Swaps in a minibinder for an archaeal YbaK-like protein

The surface covered by the binder was made of two helical stretches of the target, a strand and the neighbouring loops. It mixed aromatic and aliphatic side chains with a lysine, small polar residues and accessible backbone. The target was a YbaK/aminoacyl-tRNA synthetase-associated domain-containing protein from a Micrarchaeota archaeon, possibly one domain of it, and the binder was a 70-residue helical miniprotein. Every structure and every binding outcome here came from computation, and none was measured.

Target sequence: MNEQRLIAMLELNHIEHRIVRHAPVYNIAEACSELGKKPKEEVKNLLLKDEKGFFLLVILGDRKADLKALQIARKTKKISLATPEEVKEKTGVSVGAVNLFSYPIVYVDYSVCSLEEINVHPDDNSVTVFAETTGALKLLKNPVFGSFSKS

Starting binder: MSELEEIEEKFKDPANASEVFDEAVLLFWKLKRELKALKESGGDPEEIKRVEREIERAQKLFVAAHQAMQ

Co-folded model of the target and the binder:
Amino acid sequence: MNEQRLIAMLELNHIEHRIVRHAPVYNIAEACSELGKKPKEEVKNLLLKDEKGFFLLVILGDRKADLKALQIARKTKKISLATPEEVKEKTGVSVGAVNLFSYPIVYVDYSVCSLEEINVHPDDNSVTVFAETTGALKLLKNPVFGSFSKS
Amino acid sequence: MSELEEIEEKFKDPANASEVFDEAVLLFWKLKRELKALKESGGDPEEIKRVEREIERAQKLFVAAHQAMQ
């Protein structure tokens, strides 16, 4: 999703947001450095795969995926991270530009709800949009909420 | 009537689903902070269990509200 489409979607739905332009970033650590934020103040968006296919996991930047919890929720046995090539194929964007809207099957860790705003990268890893959290979550279609992360 | 019960009452009208989602998410996190404070202060185990049940109710409520918004 490019910046114009992302902003238009947020405005159409009356979701408060702000735009920050920065140097290109490829992971949560670089994003936090460019934005002056701690990992616990941002989300990371992981494209994962299992026997049933691909899905997106949204967790706080300072947490790790809880693979056992996800295996239970997915009813599968083996979960791995998608490769950069698979990310581009499935989402149309590179690693670092994946946001919570980049894939239709989404798992949201409950800790994400602790944030007043969440980072959303458009198709440009030099732009971060911060959207009000509950508004952004409302735009997800049939997300699965759960305890999907660990320290 | 507790804040949680007030939000549950609002959800009886499906037109309120969006407002219910907002309020239930905020309450869920408020209860999570309350639980943390109780555990760190060595709070009453029965009060801890009560708050844990309220967290679970708030969680179910905002999930259901999200589903209702289409």

In the starting model, the binder's second helix set F21 against target T134, L137, K138 and F145. Binder S18 hydrogen-bonded to K138, while D22 formed a salt bridge with that lysine and a hydrogen bond with T134. Further along, binder V25 met C113 and T134, F28 met Y110, and W29 lay over S111 and S114.

From the third helix, binder Q59 and F62 touched target Y110, F62 and V63 touched F145, and M69 rested against K138. Binder H66 hydrogen-bonded to the backbone of L137 and L140 beside P143 and F145. Each trial altered the working design, meaning the best so far, and was compared with it. Swaps always refer to binder residues.

In trial 1, F62→G appeared to impair predicted binding. The phenylalanine had bridged the rings of target Y110 and F145, and the variant could not be placed reliably on the target. Glycine has no side chain to fill that space and tends to loosen a helix, either of which could explain the loss. The starting sequence remained the working design.

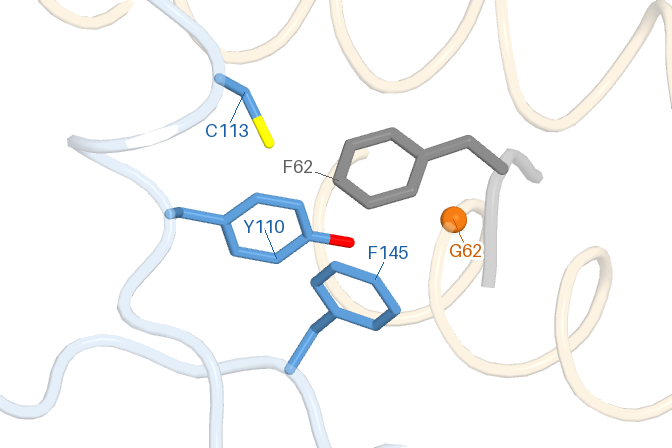
F62→G beside target Y110, C113 and F145, with the old side chain in gray, the new residue in orange and the target in blue. Here and below, any dashes link polar atoms that lie close in one sampled model; only those that persist from model to model count as bonds in the text.

Trial 2 evaluated F21→S + F28→M, and the result was a looser predicted binder than the working design. Serine was too small to cover F21's patch around target L137 and F145, and methionine replaced the ring against Y110 with a flexible chain. No dependable complex emerged. Lost nonpolar contact was a likely cause, though the two swaps could not be separated.

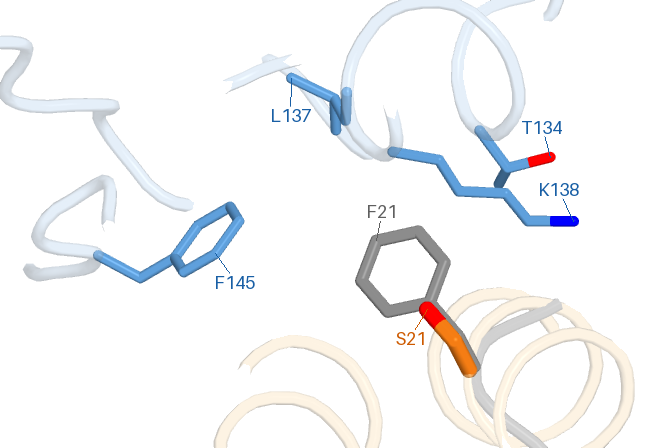
F21→S laid onto the earlier design's pose, with target T134, L137, K138 and F145.

A quick pass on E23→L in trial 3 suggested that it helped modelled binding. Neither glutamate nor leucine at this second-helix position kept up any contact with the target, so the contacts did not explain the gain. Removing a charge or steadying the helix might have acted indirectly.

The swap was carried forward. In the new working design, binder F28 and F62 also touched target C113, and the terminal Q70 reached K141 and the backbone of N142. Q59 still lay against Y110 without its hydrogen bond, and H66 kept its backbone bond to L137 but not to L140.

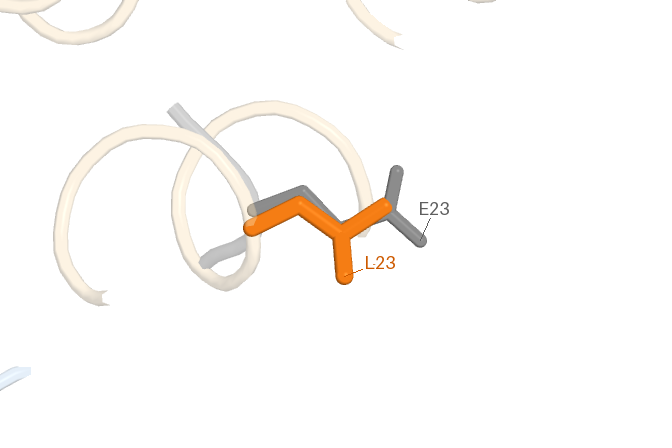
E23→L, with no target residue close enough to be drawn.

In trial 4, predicted binding by the V25→I variant resembled that of the working design. Isoleucine touched target C113 and T134, just as valine had. The site apparently had room for an extra carbon but offered it no new partner, and valine was kept.

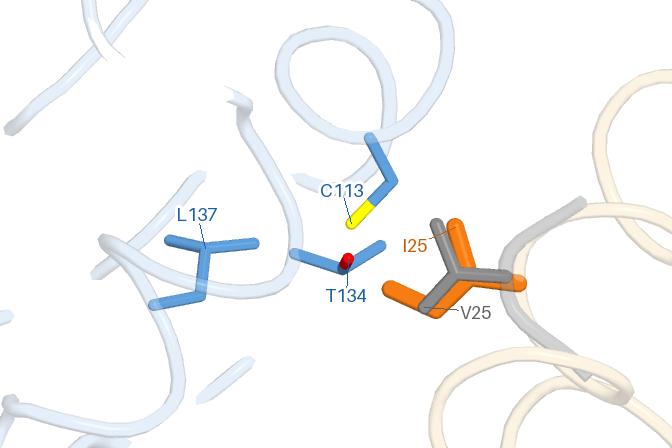
V25→I with target C113, T134 and L137.

In trial 5, F21→Y appeared to impair predicted binding severely. The phenylalanine had nestled among target T134, L137, K138 and F145, whereas the tyrosine variant found no trustworthy placement. The only addition was a hydroxyl, which suggested a snug, nonpolar site with no room or hydrogen-bond partner for it.

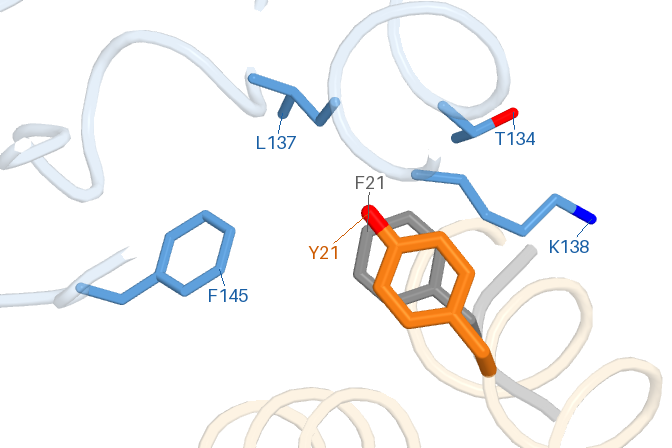
F21→Y with target T134, L137, K138 and F145.

Trial 6 tested F62→Y, which gave a much looser predicted binder than the working design. The ring had contacted target Y110, C113 and F145, and with the hydroxyl added the binder's position became uncertain. In this sequence the polar tip may have been hard to accommodate, although there was no reliable structure to show why.

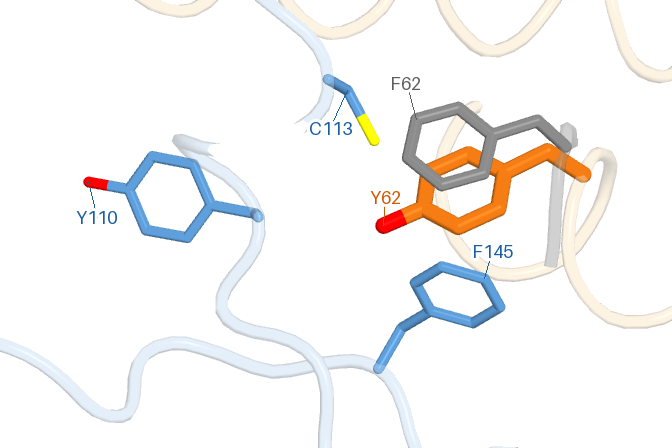
F62→Y with target Y110, C113 and F145.

On a quick pass, F21→Y + F28→Y in trial 7 seemed to hurt modelled binding badly. Hydroxyls were added both to the ring by target L137 and to the ring by Y110 and C113, and no convincing complex resulted. F21→Y had already caused a large drop alone, so this said little about tyrosine at 28.

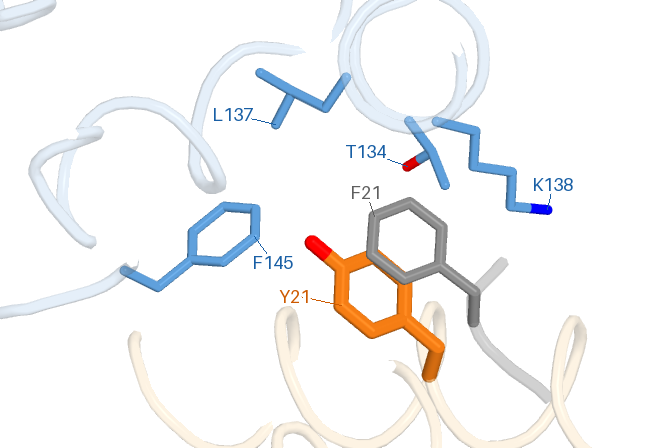
F21→Y with target T134, L137, K138 and F145.

In trial 8, predicted binding by the D22→W + H66→W variant trailed the working design by a wide margin. Tryptophan could not reproduce the aspartate's salt bridge to target K138, and it was much bulkier than the histidine bonded to the L137 backbone. The variant had no settled binding mode. Lost polar pairing and crowding were both plausible, with neither swap isolated.

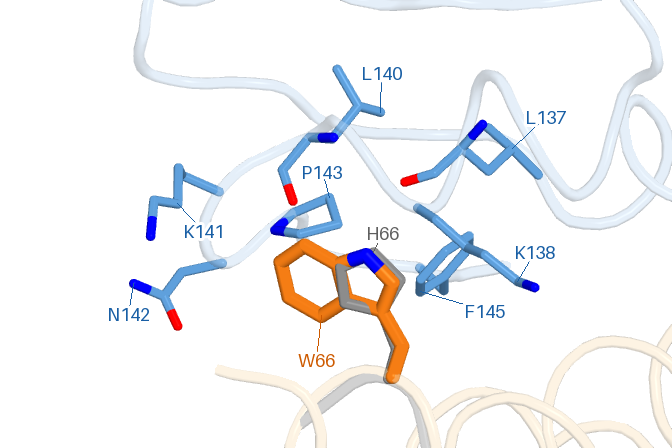
H66→W laid onto the earlier design's pose, with target L137, K138, L140, P143 and F145.

In trial 9, Q59→L + F62→A appeared to weaken predicted binding greatly. Both original residues had leaned on target Y110, with F62 also reaching C113 and F145, and the new contacts could not be resolved. Alanine suits a helix but probably left a gap where the ring had been, echoing the glycine result. The leucine's share was unknown.

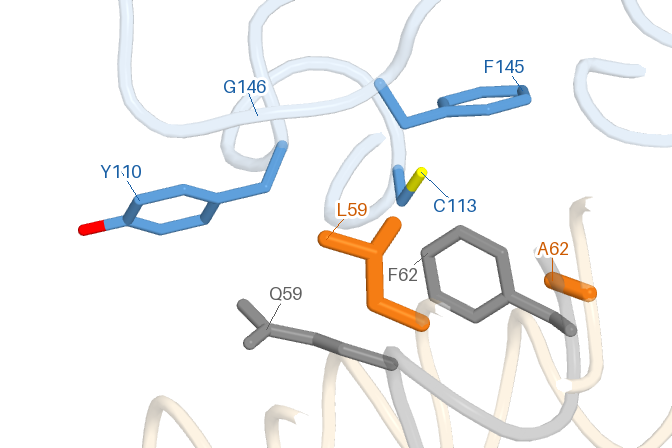
Q59→L + F62→A with target Y110, C113, F145 and G146.

Under evaluation in trial 10 was S18→F + F21→A, and it was predicted to bind far more loosely than the working design. The pair removed the serine side chain's hydrogen bond to target K138 and cut the ring beside L137 and F145 down to a methyl group. The binder could not be docked with any certainty. A phenylalanine one helical turn away apparently did not substitute for F21.

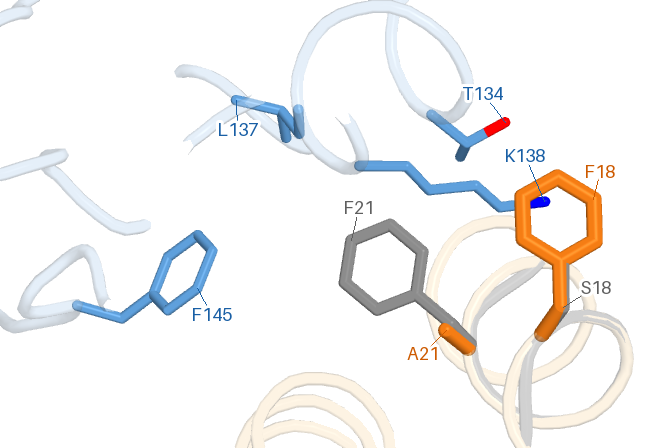
S18→F + F21→A laid onto the earlier design's pose, with target T134, L137, K138 and F145.

Trial 11, a quick pass on F21→Y + F28→Q, pointed to a heavy loss of modelled binding. Glutamine put a polar amide where a ring had covered target Y110 and C113, and the complex was poorly defined. As in trial 7, the tyrosine at 21 could have accounted for the result by itself.

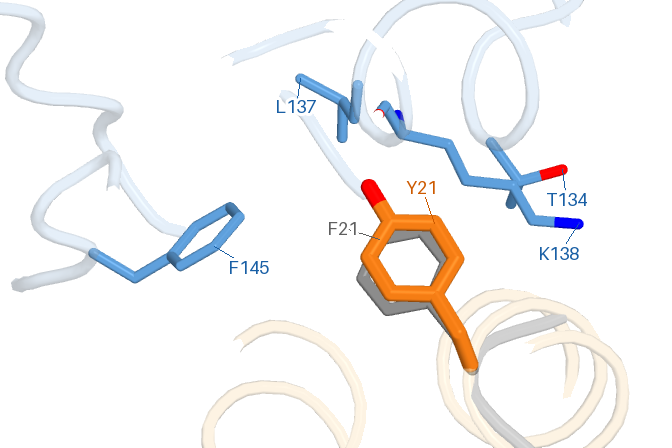
F21→Y laid onto the earlier design's pose, with target T134, L137, K138 and F145.

In trial 12, predicted binding by the F28→Y + H66→L variant fell far behind that of the working design. Leucine could offer nonpolar surface to target P143 and F145, but it could not make the histidine's hydrogen bond to the L137 backbone. With no reliable arrangement to inspect, that loss could not be distinguished from any effect of the new hydroxyl near Y110 and C113.

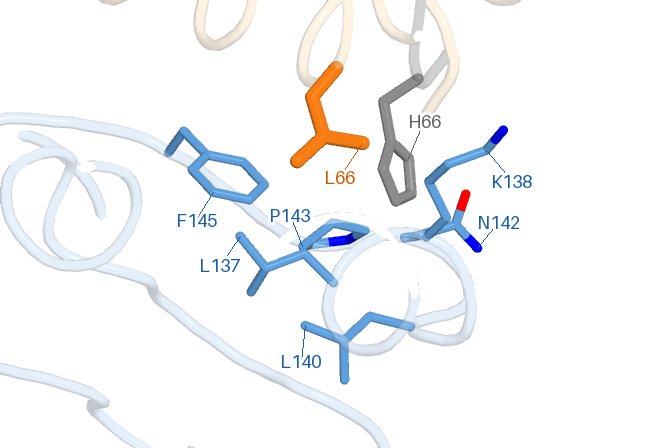
H66→L with target L137, K138, L140, N142, P143 and F145.

In trial 13, H66→Y alone appeared to impair predicted binding sharply, and the variant's placement was unresolved. Tyrosine retained a ring and a hydrogen-bonding group, but it carried that group further from the helix. The site between the target's L137 backbone, P143 and F145 therefore seemed to need histidine's compact geometry, a reading that also fitted tryptophan and leucine.

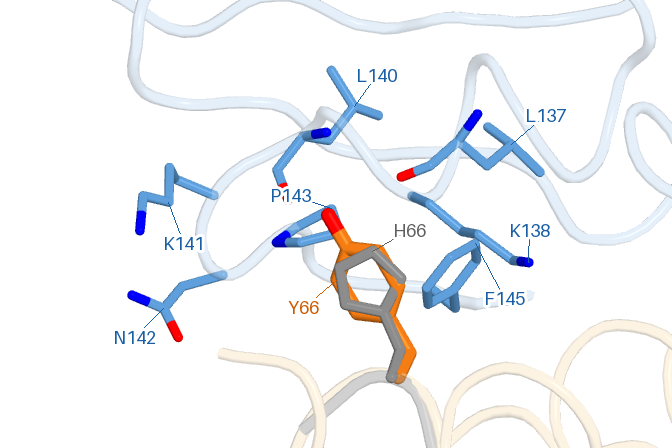
H66→Y laid onto the earlier design's pose, with target L137, K138, L140, P143 and F145.

Trial 14 examined F28→L + Q70→Y, and the outcome was a much looser predicted binder than the working design. Leucine offered less flat surface to target Y110 and C113, while tyrosine replaced the glutamine that had touched K141 and hydrogen-bonded to the N142 backbone. No credible complex was obtained, and either swap might have been responsible.

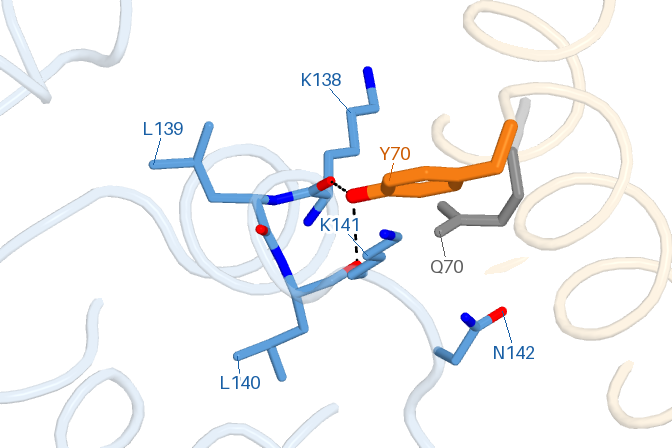
Q70→Y with target K138, L139, L140, K141 and N142.

A quick look at F21→Q + F62→V in trial 15 indicated serious harm to modelled binding. Both rings flanking target F145 were gone, one replaced by a polar chain and the other by a short, branched one, and the binder had no clear seat. Stripping so much aromatic surface from the centre of the interface was the likely reason.

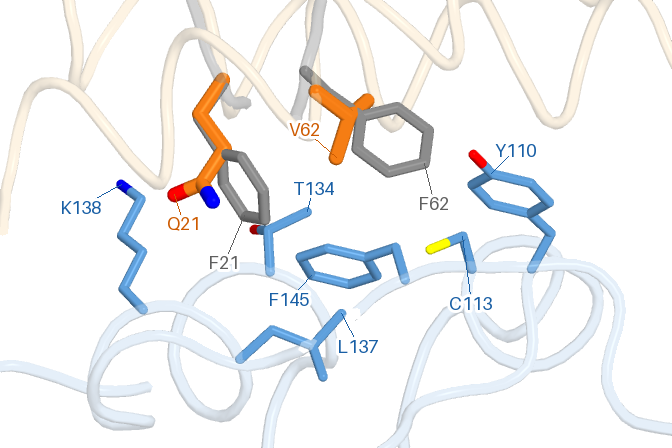
F21→Q + F62→V laid onto the earlier design's pose, with target Y110, C113, T134, L137, K138 and F145.

In trial 16, predicted binding by the S41→N + Q59→R variant trailed that of the working design. Binder S41, on the second helix, had no lasting contact with the target, whereas Q59 lay against Y110. The variant's pose was uncertain. A longer, charged side chain beside Y110 was the more obvious suspect, but trial 3 had shown that a position without contacts could matter too.

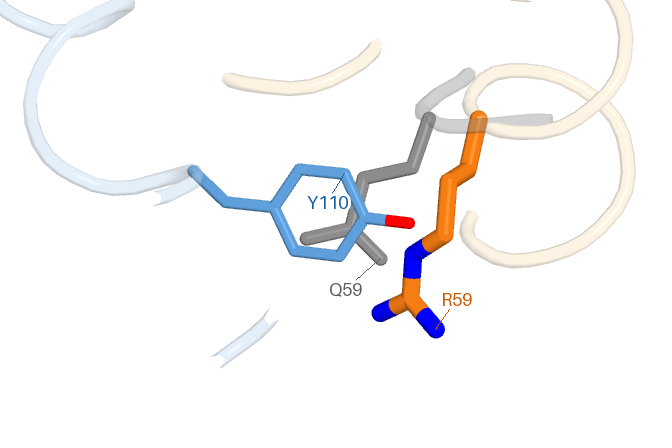
Q59→R with target Y110.

In trial 17, W29→R + F62→Y appeared to improve predicted binding greatly. In the working design, W29 had touched only target S114. Arginine kept that contact, reached E116 and hydrogen-bonded to the backbone of C113 and L115. Its long chain and guanidinium tip suit backbone carbonyls, and the nearby glutamate may have favoured its positive charge. Y62 retained the contacts with Y110, C113 and F145 and added a hydrogen bond to the Y110 backbone. Elsewhere, binder F28 gained contact with S114, and Q70 sat more closely against N142.

F62→Y alone had caused a large predicted loss in trial 6, so the tyrosine's effect seemed to depend on its context. Arginine may have anchored the binder where the hydroxyl could find a partner. W29→R was never tried alone, however, so the gain could be credited only to the pair. Both swaps joined E23→L in the working design.

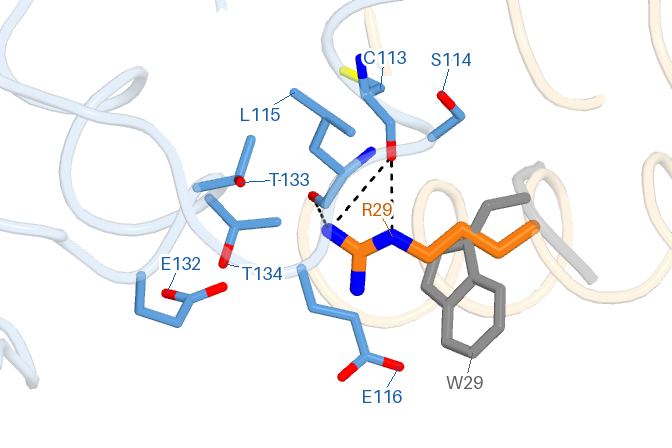
W29→R with target C113, S114, L115, E116, E132, T133 and T134.

Trial 18 assessed H66→D, which produced a far looser predicted binder than the new working design. Histidine had still been bonded to the target's L137 backbone and resting against P143 and F145, while the aspartate variant could not be positioned reliably. A charged carboxylate cannot donate a hydrogen bond to a carbonyl and is poorly suited to nonpolar neighbours, which probably explained the drop. Histidine was retained.

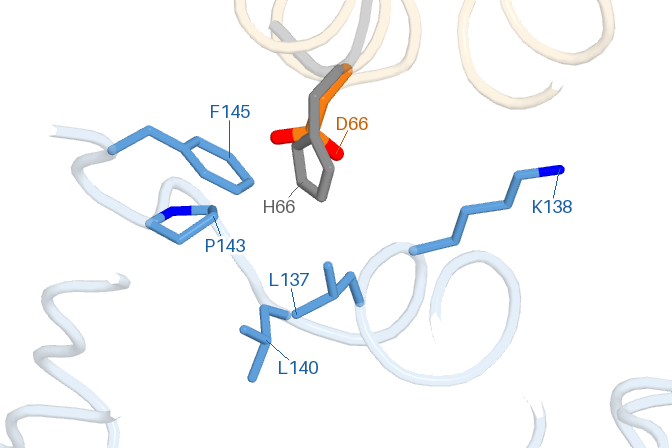
H66→D laid onto the earlier design's pose, with target L137, K138, L140, P143 and F145.

The best design overall came from trial 17 and carried E23→L + W29→R + F62→Y. It was predicted to bind far better than the starting sequence, with a confidently modelled interface.

Final binder: MSELEEIEEKFKDPANASEVFDLAVLLFRKLKRELKALKESGGDPEEIKRVEREIERAQKLYVAAHQAMQ

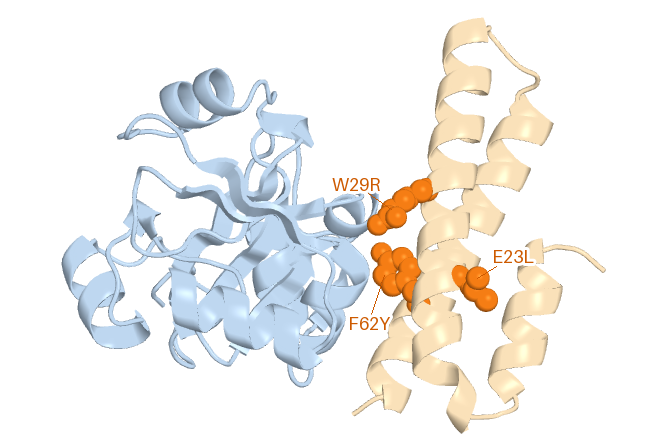
The whole final complex, with the target in pale blue, the binder in pale orange and the side chains that differ from the start as orange spheres.

For this target, the predictions favoured an aromatic centre surrounded by well-placed hydrogen bonds. They preferred phenylalanine at binder position 21, against target T134, L137 and K138, and histidine at 66, bonded to the L137 backbone beside P143 and F145. Position 62 called for a ring across target Y110, C113 and F145, with tyrosine favoured only alongside arginine at 29, which engaged the C113 and L115 backbone. Valine and isoleucine served about equally at 25, and leucine was preferred to glutamate at 23 for reasons the contacts did not reveal.

The best model also kept binder S18 and D22 paired with target K138, F28 against C113 and S114, Q59 against Y110, and Q70 at the N142 backbone. These were changed only in combination, so their individual importance remained uncertain, and the contacts of V63 and M69 went untested. The predictions argued against small or polar replacements for F21, even tyrosine, against removing the ring at 62, and against bulkier, purely nonpolar or acidic replacements for H66.